# Tuning a nanobody against a Kaistella DUF4907 protein

The target is a DUF4907 domain-containing protein from an unclassified Kaistella, possibly just one domain of it.

Target sequence: MKKILIITTIFLTVINCKKSENSENQISENEKNILLKKIGAEIIKPAFGGKIFGNLIVLQRNPSEIYVWTTLQEFYGENNVELGTGTSLPLRINLNGNPITEDNIVNIEKPGDGSLYGEDIKKLFPENLHKKIENLPSSKVLMQMTEDVKNHPIK

Starting nanobody, numbered sequentially along the chain: QVQLVESGGGLVQAGDSLRLACAASGITSRILLMGWFRQAPGKEREYIARIDVGDGKTYYADSVKGRYTISRDNAKNTAYLQMNSLKPEDTANYYCAALLDLSTGGIYLLKAYWGQGTQVTVSS

In silico complex, binder last:
Amino acid sequence: MKKILIITTIFLTVINCKKSENSENQISENEKNILLKKIGAEIIKPAFGGKIFGNLIVLQRNPSEIYVWTTLQEFYGENNVELGTGTSLPLRINLNGNPITEDNIVNIEKPGDGSLYGEDIKKLFPENLHKKIENLPSSKVLMQMTEDVKNHPIK
Amino acid sequence: QVQLVESGGGLVQAGDSLRLACAASGITSRILLMGWFRQAPGKEREYIARIDVGDGKTYYADSVKGRYTISRDNAKNTAYLQMNSLKPEDTANYYCAALLDLSTGGIYLLKAYWGQGTQVTVSS
Repeated sequence: MKKILIITTIFLTVINCKKSENSENQISENEKNILLKKIGAEIIKPAFGGKIFGNLIVLQRNPSEIYVWTTLQEFYGENNVELGTGTSLPLRINLNGNPITEDNIVNIEKPGDGSLYGEDIKKLFPENLHKKIENLPSSKVLMQMTEDVKNHPIK
Repeated sequence: QVQLVESGGGLVQAGDSLRLACAASGITSRILLMGWFRQAPGKEREYIARIDVGDGKTYYADSVKGRYTISRDNAKNTAYLQMNSLKPEDTANYYCAALLDLSTGGIYLLKAYWGQGTQVTVSS
């Protein structure tokens, strides 16, 4: 029964660690929304008549690309509580400008599913991110990302 | 390999009924839901019906409510769409979809698979 009490304690700890390395310091809220709209349009399809929600964490930002971990989820049904299509994975997003705008997102690259995933991580992401990518999808982190996604409709 | 195969399409007259079937094969993971959508030439895809595998809950688009019924046969991994009181505006390619839980090793993936479609043409 891992629920609200554990999440509260972890939020306090994560907030302190998150400030020095994470998405809020590396992109503006407007840049985040622009990225999420593009990611949502390209990476996931609402197969069951639902709405797409999404969130992301910045792994690393360079002048010509940004690396993120995104979680995208279709919700459908009354009050958007039924799960549709969904995914949580790292992405490489190539850029040709700063700040991030719709016009300067060049393309989005994602690793393949299943047996292609490990090979594609090596191809798409710099070596200094490989350990971070390997460790980020713990069951707790994945659960928190899923719970937070409902607060971020992609518009 | 997961495959969805639709059958039961054809040419019918306005007012007729038709029953579509969608057989899922190559299933090695849990199916969470099955559904139907349609697309007429030059139009956007319209999601029309779905059924939750777990509790049997159904959803219908307003355009087909009261005329279409979705059902499933768990033993065969097959969903059915009963279409009654067909109208010329129901003319479209009908595609089925299944949502599978492919999550493994901390990687989250709920993936939809689609069939090739079956044509339904309703003459006036």

All structures and binding effects here are a prediction model's best guesses, not measurements.

## Mutant 1: Ile107Asn

Ile107, in the nanobody's CDR3 loop, rested against the target's Tyr117. With asparagine there, predicted binding was essentially unchanged, and the starting design stayed. Asn107 still met that tyrosine, and neighboring Gly106 gained a backbone hydrogen bond to it, suggesting that this contact tolerates a polar side chain.

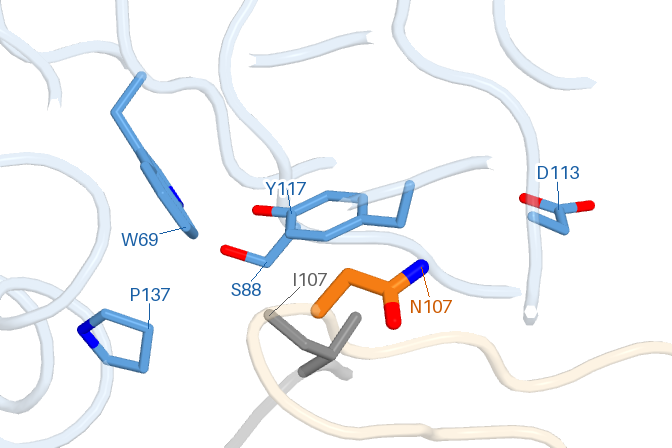
Ile107Asn near the target's Tyr117 and Trp69, with the old side chain in gray, the new one in orange and target residues in blue. Dashes in these pictures mark polar contacts in a single prediction; the text goes by what most predictions agree on, which may be fewer bonds.

## Mutant 2: Tyr108Phe

CDR3's Tyr108 hydrogen-bonded to the target's Gln73, lay along its Gly86–Ser88 strand and paired backbones with Ser88. Removing the hydroxyl was predicted to be harmless but no improvement. The pose shifted and the Gln73 bond disappeared, while the strand contacts survived, so that bond seemed dispensable.

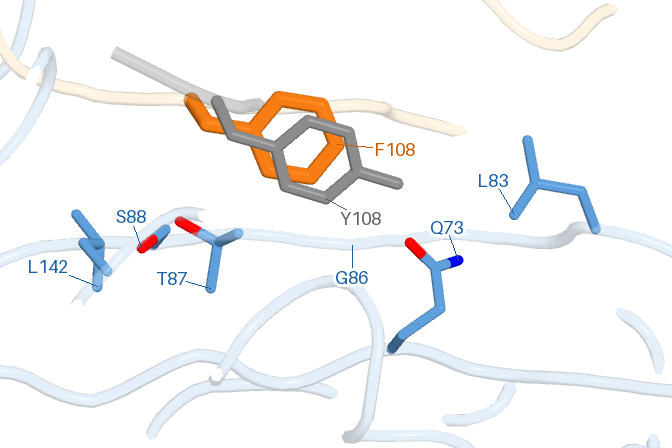
Tyr108Phe beside the target's Gln73 and Gly86–Ser88.

## Mutant 3: Arg50Ser and Ala97Ile

Arg50 in CDR2 leaned on the target's Tyr76, and Ala97 in CDR3 on its Phe48. The double mutant scored level with the starting design and was set aside. In a shifted pose, Ser50 only grazed Tyr76, while Ile97 reached both Ala47 and Phe48 on the target. A loss and a gain may have canceled out.

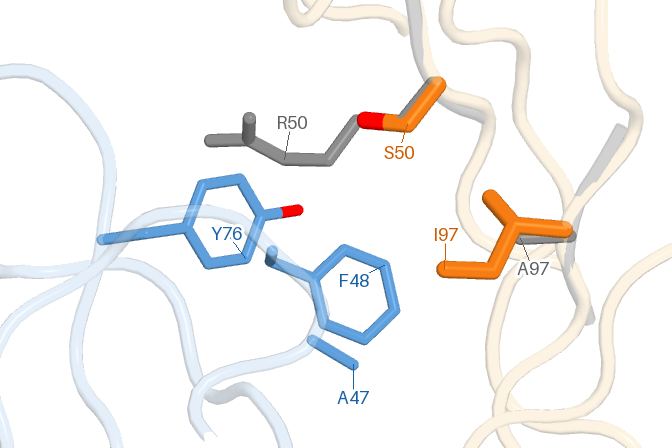
Arg50Ser and Ala97Ile near the target's Ala47, Phe48 and Tyr76, with the old binder laid onto the new pose.

## Mutant 4: Tyr108Asn

This replacement swapped the ring lying against the target's Gln73 and Gly86–Ser88 for a short amide. The mutant was expected to be a weaker binder. Asn108 kept the backbone pairing but lost Gln73 and most of the packing. Elsewhere, the nanobody's Asp62 came near the target's similarly charged Glu78, so the cause was hard to isolate.

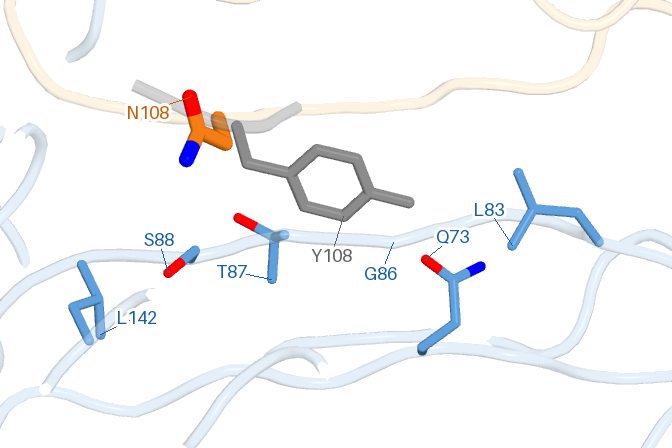
Tyr108Asn with the target's Gln73 and Gly86–Ser88.

## Mutant 5: Lys111Arg

Lys111 in CDR3 formed a salt bridge with the target's Asp113. Arginine outperformed it in silico, making this the best design so far. Arg111 made the same bridge. Its broader charged group may have suited the site, but the contacts showed no clear reason for the gain.

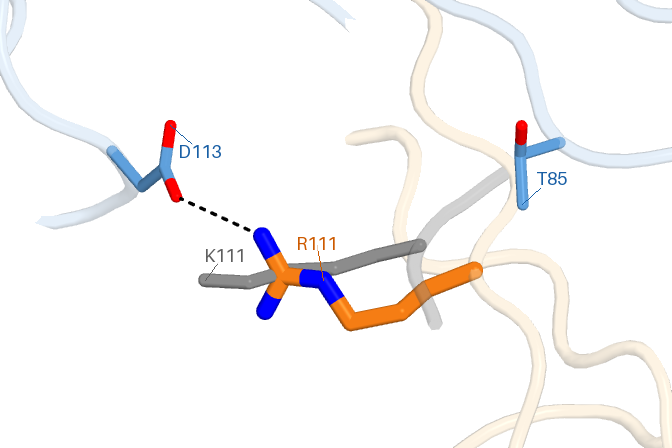
Lys111Arg near the target's Asp113 and Thr85.

## Mutant 6: Leu109Asp

CDR3's Leu109 only brushed the target's Gly86, Thr87 and Asp113. The aspartate mutant was predicted to bind more tightly and was carried forward with Arg111. Asp109 sat near the target's Asp113, a normally unfavorable meeting of negative charges, so the contacts did not explain the result.

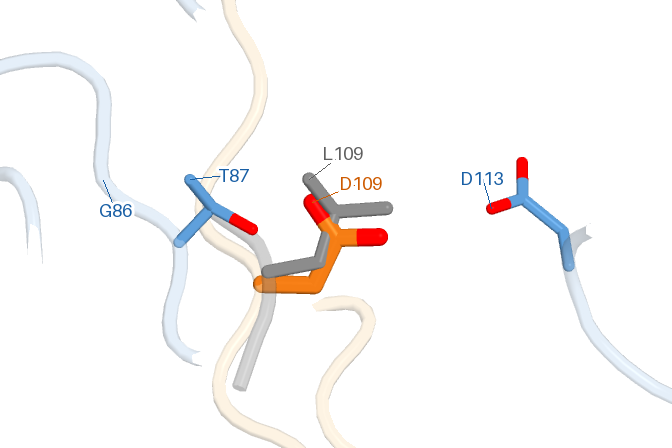
Leu109Asp beside the target's Gly86, Thr87 and Asp113.

## Mutant 7: Tyr108Gln

Tyr108, still bonded to the target's Gln73 and lying along its strand, was replaced with a longer amide. This scored below the best design so far. Gln108 preserved the hydrogen bonds to Gln73 and the Ser88 backbone, but its packing was gone, and the nanobody's Ile107 left the target's Trp69. Evidently, keeping the Gln73 bond was not enough.

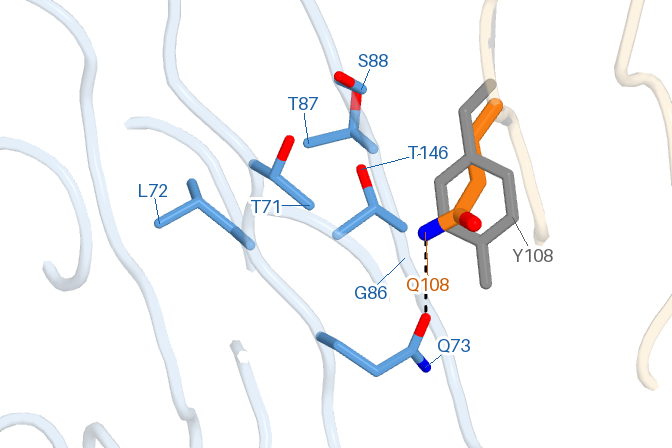
Tyr108Gln with the target's Gln73 and Gly86–Ser88.

## Mutant 8: Tyr59Arg

Tyr59 in CDR2 made only glancing contact with the target's Glu82. Arginine was predicted to be helpful and joined the best design so far. Arg59 formed a salt bridge with Glu82 and lay against the target's Val81. The framework moved in too, with Tyr47 hydrogen-bonding to Glu82 and Phe37 meeting the target's Tyr76. A positive partner for the acid probably stabilized this whole patch.

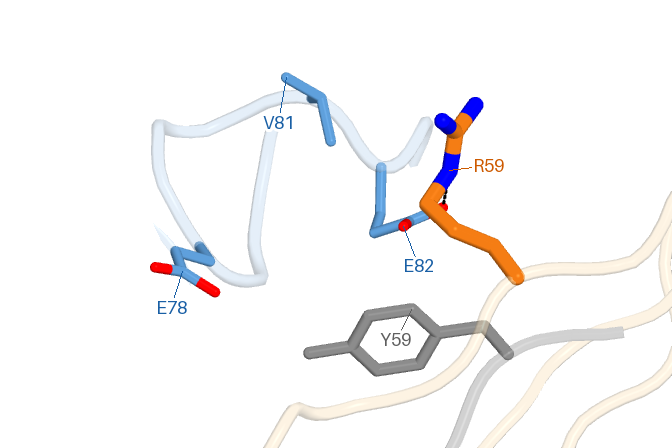
Tyr59Arg near the target's Glu78, Val81 and Glu82.

## Mutant 9: Leu99Val and Gly106Ser

In CDR3, Leu99 nestled against the target's Phe48, Leu83 and Gly84, while Gly106 skimmed its Trp69 and Pro137. The pair was predicted to bind far more weakly than the best design so far. Val99 reached only Phe48, and the newly gained Phe37 and Tyr47 contacts vanished, although Ser106 hydrogen-bonded to the target's backbone at Glu134 and Leu136. The shorter valine may have left a gap, but neither replacement was tested alone.

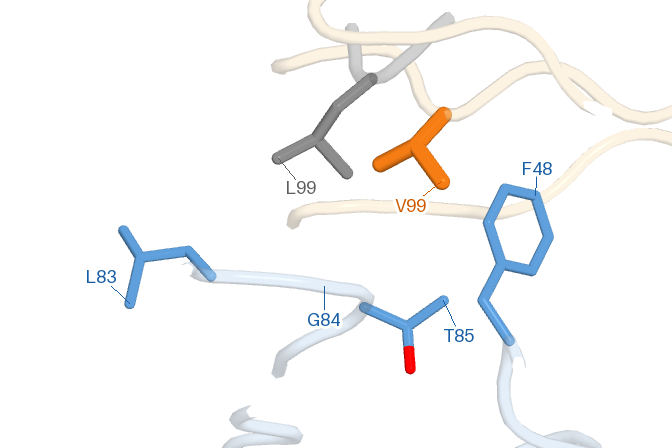
Leu99Val beside the target's Phe48 and Leu83–Thr85.

## Mutant 10: Arg30Pro

Arg30 in CDR1 had no lasting contact with the target. The proline mutant underperformed in silico and was dropped. Pro30 made no steady contact either, and the nanobody's Arg59 slipped off the target's Val81. Proline restricts the backbone, so an indirect effect through loop shape is plausible.

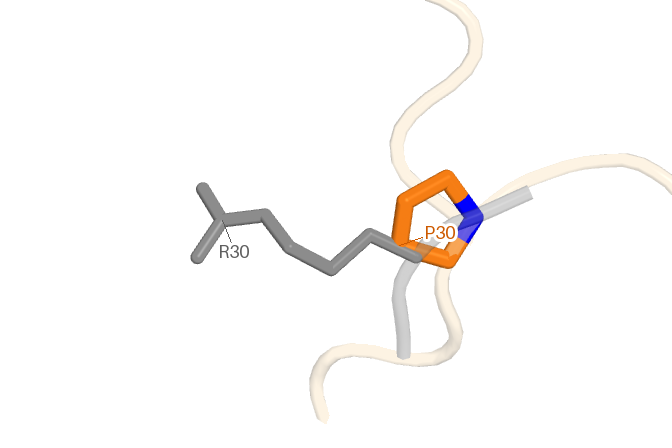
Arg30Pro, with no target residue close enough to draw.

## Mutant 11: Arg50Tyr

By now, CDR2's Arg50 had its own salt bridge to the target's Glu82. Tyrosine was predicted to be very harmful. Tyr50 hydrogen-bonded to Glu82 and lay against it, but the nanobody's Tyr47 lost its hold on that acid. The missing charge and bulky ring probably disrupted the cluster. The serine tolerated earlier was small, and came before this bridge existed.

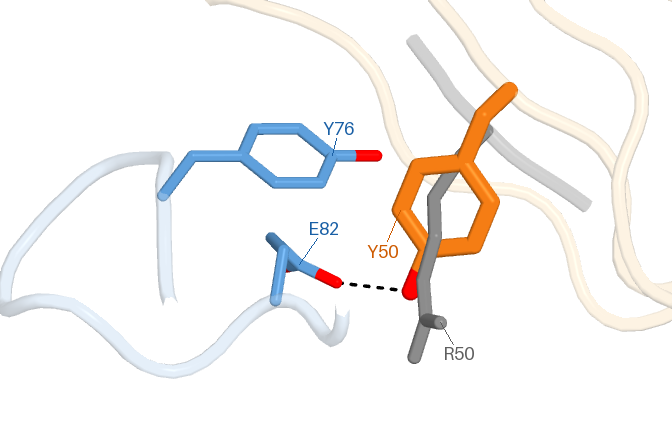
Arg50Tyr near the target's Tyr76 and Glu82.

## Mutant 12: Leu33Ala and Leu102Val

Leu33 in CDR1 now hardly reached the target's Leu83, and Leu102 in CDR3 had no steady partner. Shrinking both gave a mutant expected to be a stronger binder, and it became the best design so far. Neither new residue held a contact, but the nanobody's Arg50 gained hydrogen bonds to the target's Tyr76 and Leu83 backbone, and Tyr47 settled against its Gly77. Less bulk may have let these residues fit better, though the credit cannot be divided.

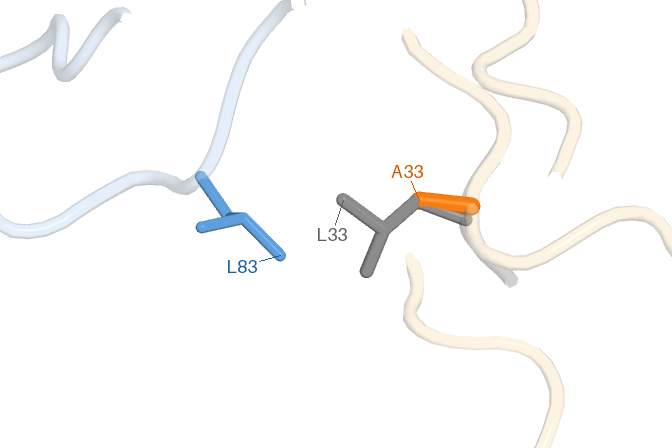
Leu33Ala beside the target's Leu83.

## Mutant 13: Tyr108Glu

Tyr108 still bonded to the target's Gln73 and covered Gly86–Ser88, with backbone hydrogen bonds to Thr87 and Ser88. Glutamate made no appreciable predicted difference, and tyrosine stayed. Glu108 kept the backbone bonds but packed only against Ser88, much as asparagine had. The contacts did not explain their different outcomes, although the surrounding design had changed in between.

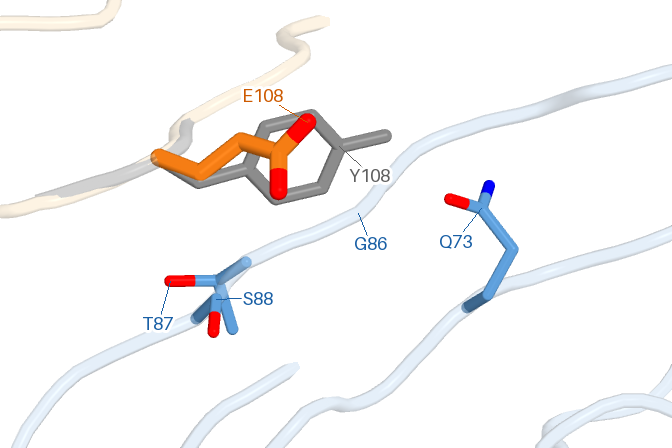
Tyr108Glu with the target's Gln73 and Gly86–Ser88.

## Mutant 14: Arg111Asn

CDR3's Arg111 was still salt-bridged to the target's Asp113. The asparagine mutant scored on a par with the best design so far and was not adopted. Asn111 merely grazed the target's Thr85. The bridge was gone, but the nanobody's Asp109 also no longer sat near Asp113, and less repulsion may have offset the lost attraction.

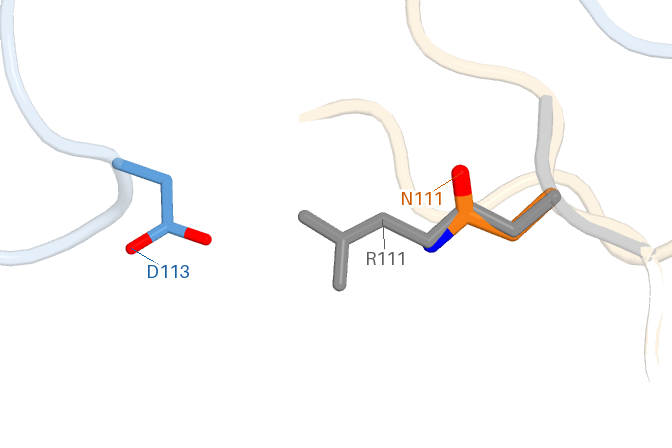
Arg111Asn near the target's Asp113.

## Mutant 15: Ile107Leu and Ala112Thr

In CDR3, Ile107 touched the target's Leu89 and Tyr117, and Ala112 sat against its Phe48. This mutant scored far below the best design so far. Leu107 traded Leu89 for Trp69, while Thr112 left Phe48 and hydrogen-bonded to the target's Thr85. The nanobody also lost its bonds from Tyr47 to Glu82 and from Tyr108 to Thr87. A larger, polar residue may fit poorly beside Phe48, but either replacement could have been responsible.

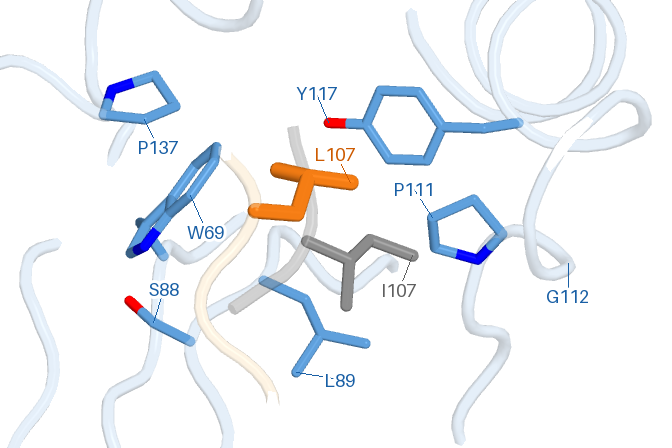
Ile107Leu among the target's Trp69, Leu89 and Tyr117.

## Mutant 16: Gly106Leu

CDR3's Gly106 lay loosely near the target's Trp69, Ser88, Tyr117 and Pro137. Leucine was predicted to be harmless, with no gain to carry forward. Leu106 rested on Tyr117, perhaps compensating for the loss of the nanobody's Tyr108 backbone bond to the target's Thr87.

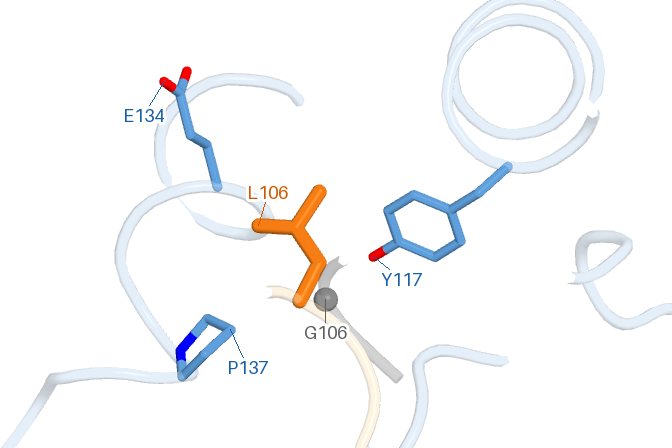
Gly106Leu near the target's Tyr117, Glu134 and Pro137.

## Mutant 17: Gly106Ala

The same glycine, in passing contact around the target's Tyr117, received just a methyl group. Predicted binding held steady, so glycine remained. Ala106 reached Tyr117 without disturbing other contacts, but the extra packing apparently added little.

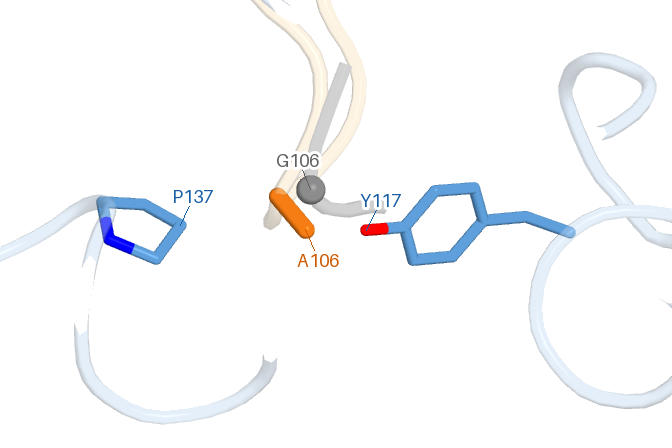
Gly106Ala beside the target's Tyr117 and Pro137.

## Mutant 18: Gly106Phe

Here an aromatic ring replaced the glycine skirting the target's Tyr117 and Pro137. It scored about even with the best design so far and was not kept. Phe106 also lay against Tyr117. With three very different sizes tolerated, this position probably sat at a roomy edge of the interface.

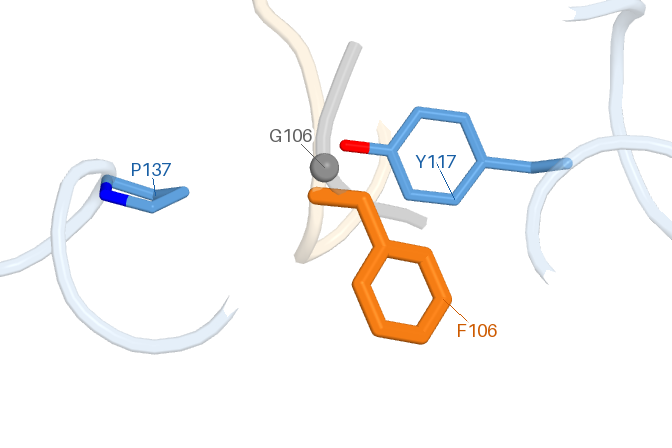
Gly106Phe beside the target's Tyr117 and Pro137.

## What this target wants

The best design overall was mutant 12, carrying Leu33Ala, Tyr59Arg, Leu102Val, Leu109Asp and Lys111Arg. It scored far above the starting nanobody, with a confidently predicted interface.

Final sequence: QVQLVESGGGLVQAGDSLRLACAASGITSRILAMGWFRQAPGKEREYIARIDVGDGKTRYADSVKGRYTISRDNAKNTAYLQMNSLKPEDTANYYCAALLDVSTGGIYDLRAYWGQGTQVTVSS

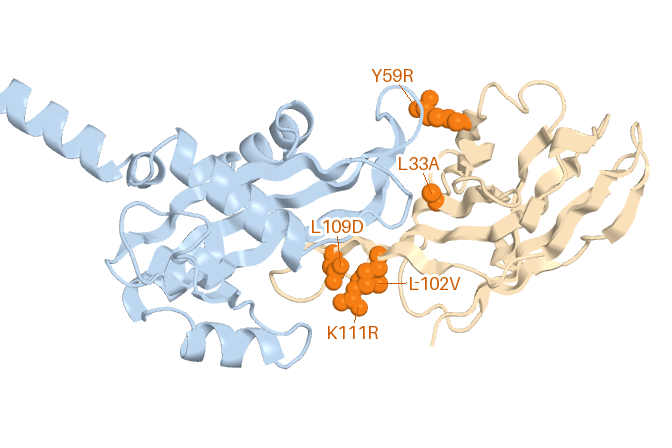
The final complex, with the target in pale blue, the nanobody in pale orange and side chains that differ from the start as orange spheres.

The predictions favored positive charge and hydrogen-bond donors around the target's Glu82, supplied by the nanobody's Arg50, Arg59 and Tyr47. They also favored a nonpolar cradle for the target's Phe48, built from Phe37, Ala97, Leu99, Ala112 and Trp114.

Along the target's Gly86–Ser88 strand, the nanobody's Tyr108 and Leu110 provided backbone pairing. Position 108 accepted phenylalanine or glutamate in the designs tested, but nothing beat tyrosine. Aspartate at 109 and smaller residues at 33 and 102 together were favored without making attractive contacts themselves. Arginine beat lysine at 111, although its salt bridge later looked dispensable, and added bulk at 106 gained nothing.

The predictions argued against amides at 108, proline at 30 and especially tyrosine at 50, along with the pairs Leu99Val with Gly106Ser and Ile107Leu with Ala112Thr. Each of the largest predicted losses gained hydrogen bonds at a replaced residue while breaking the one from the nanobody's Tyr47 to the target's Glu82, so the predictions favored keeping that network intact over adding isolated bonds.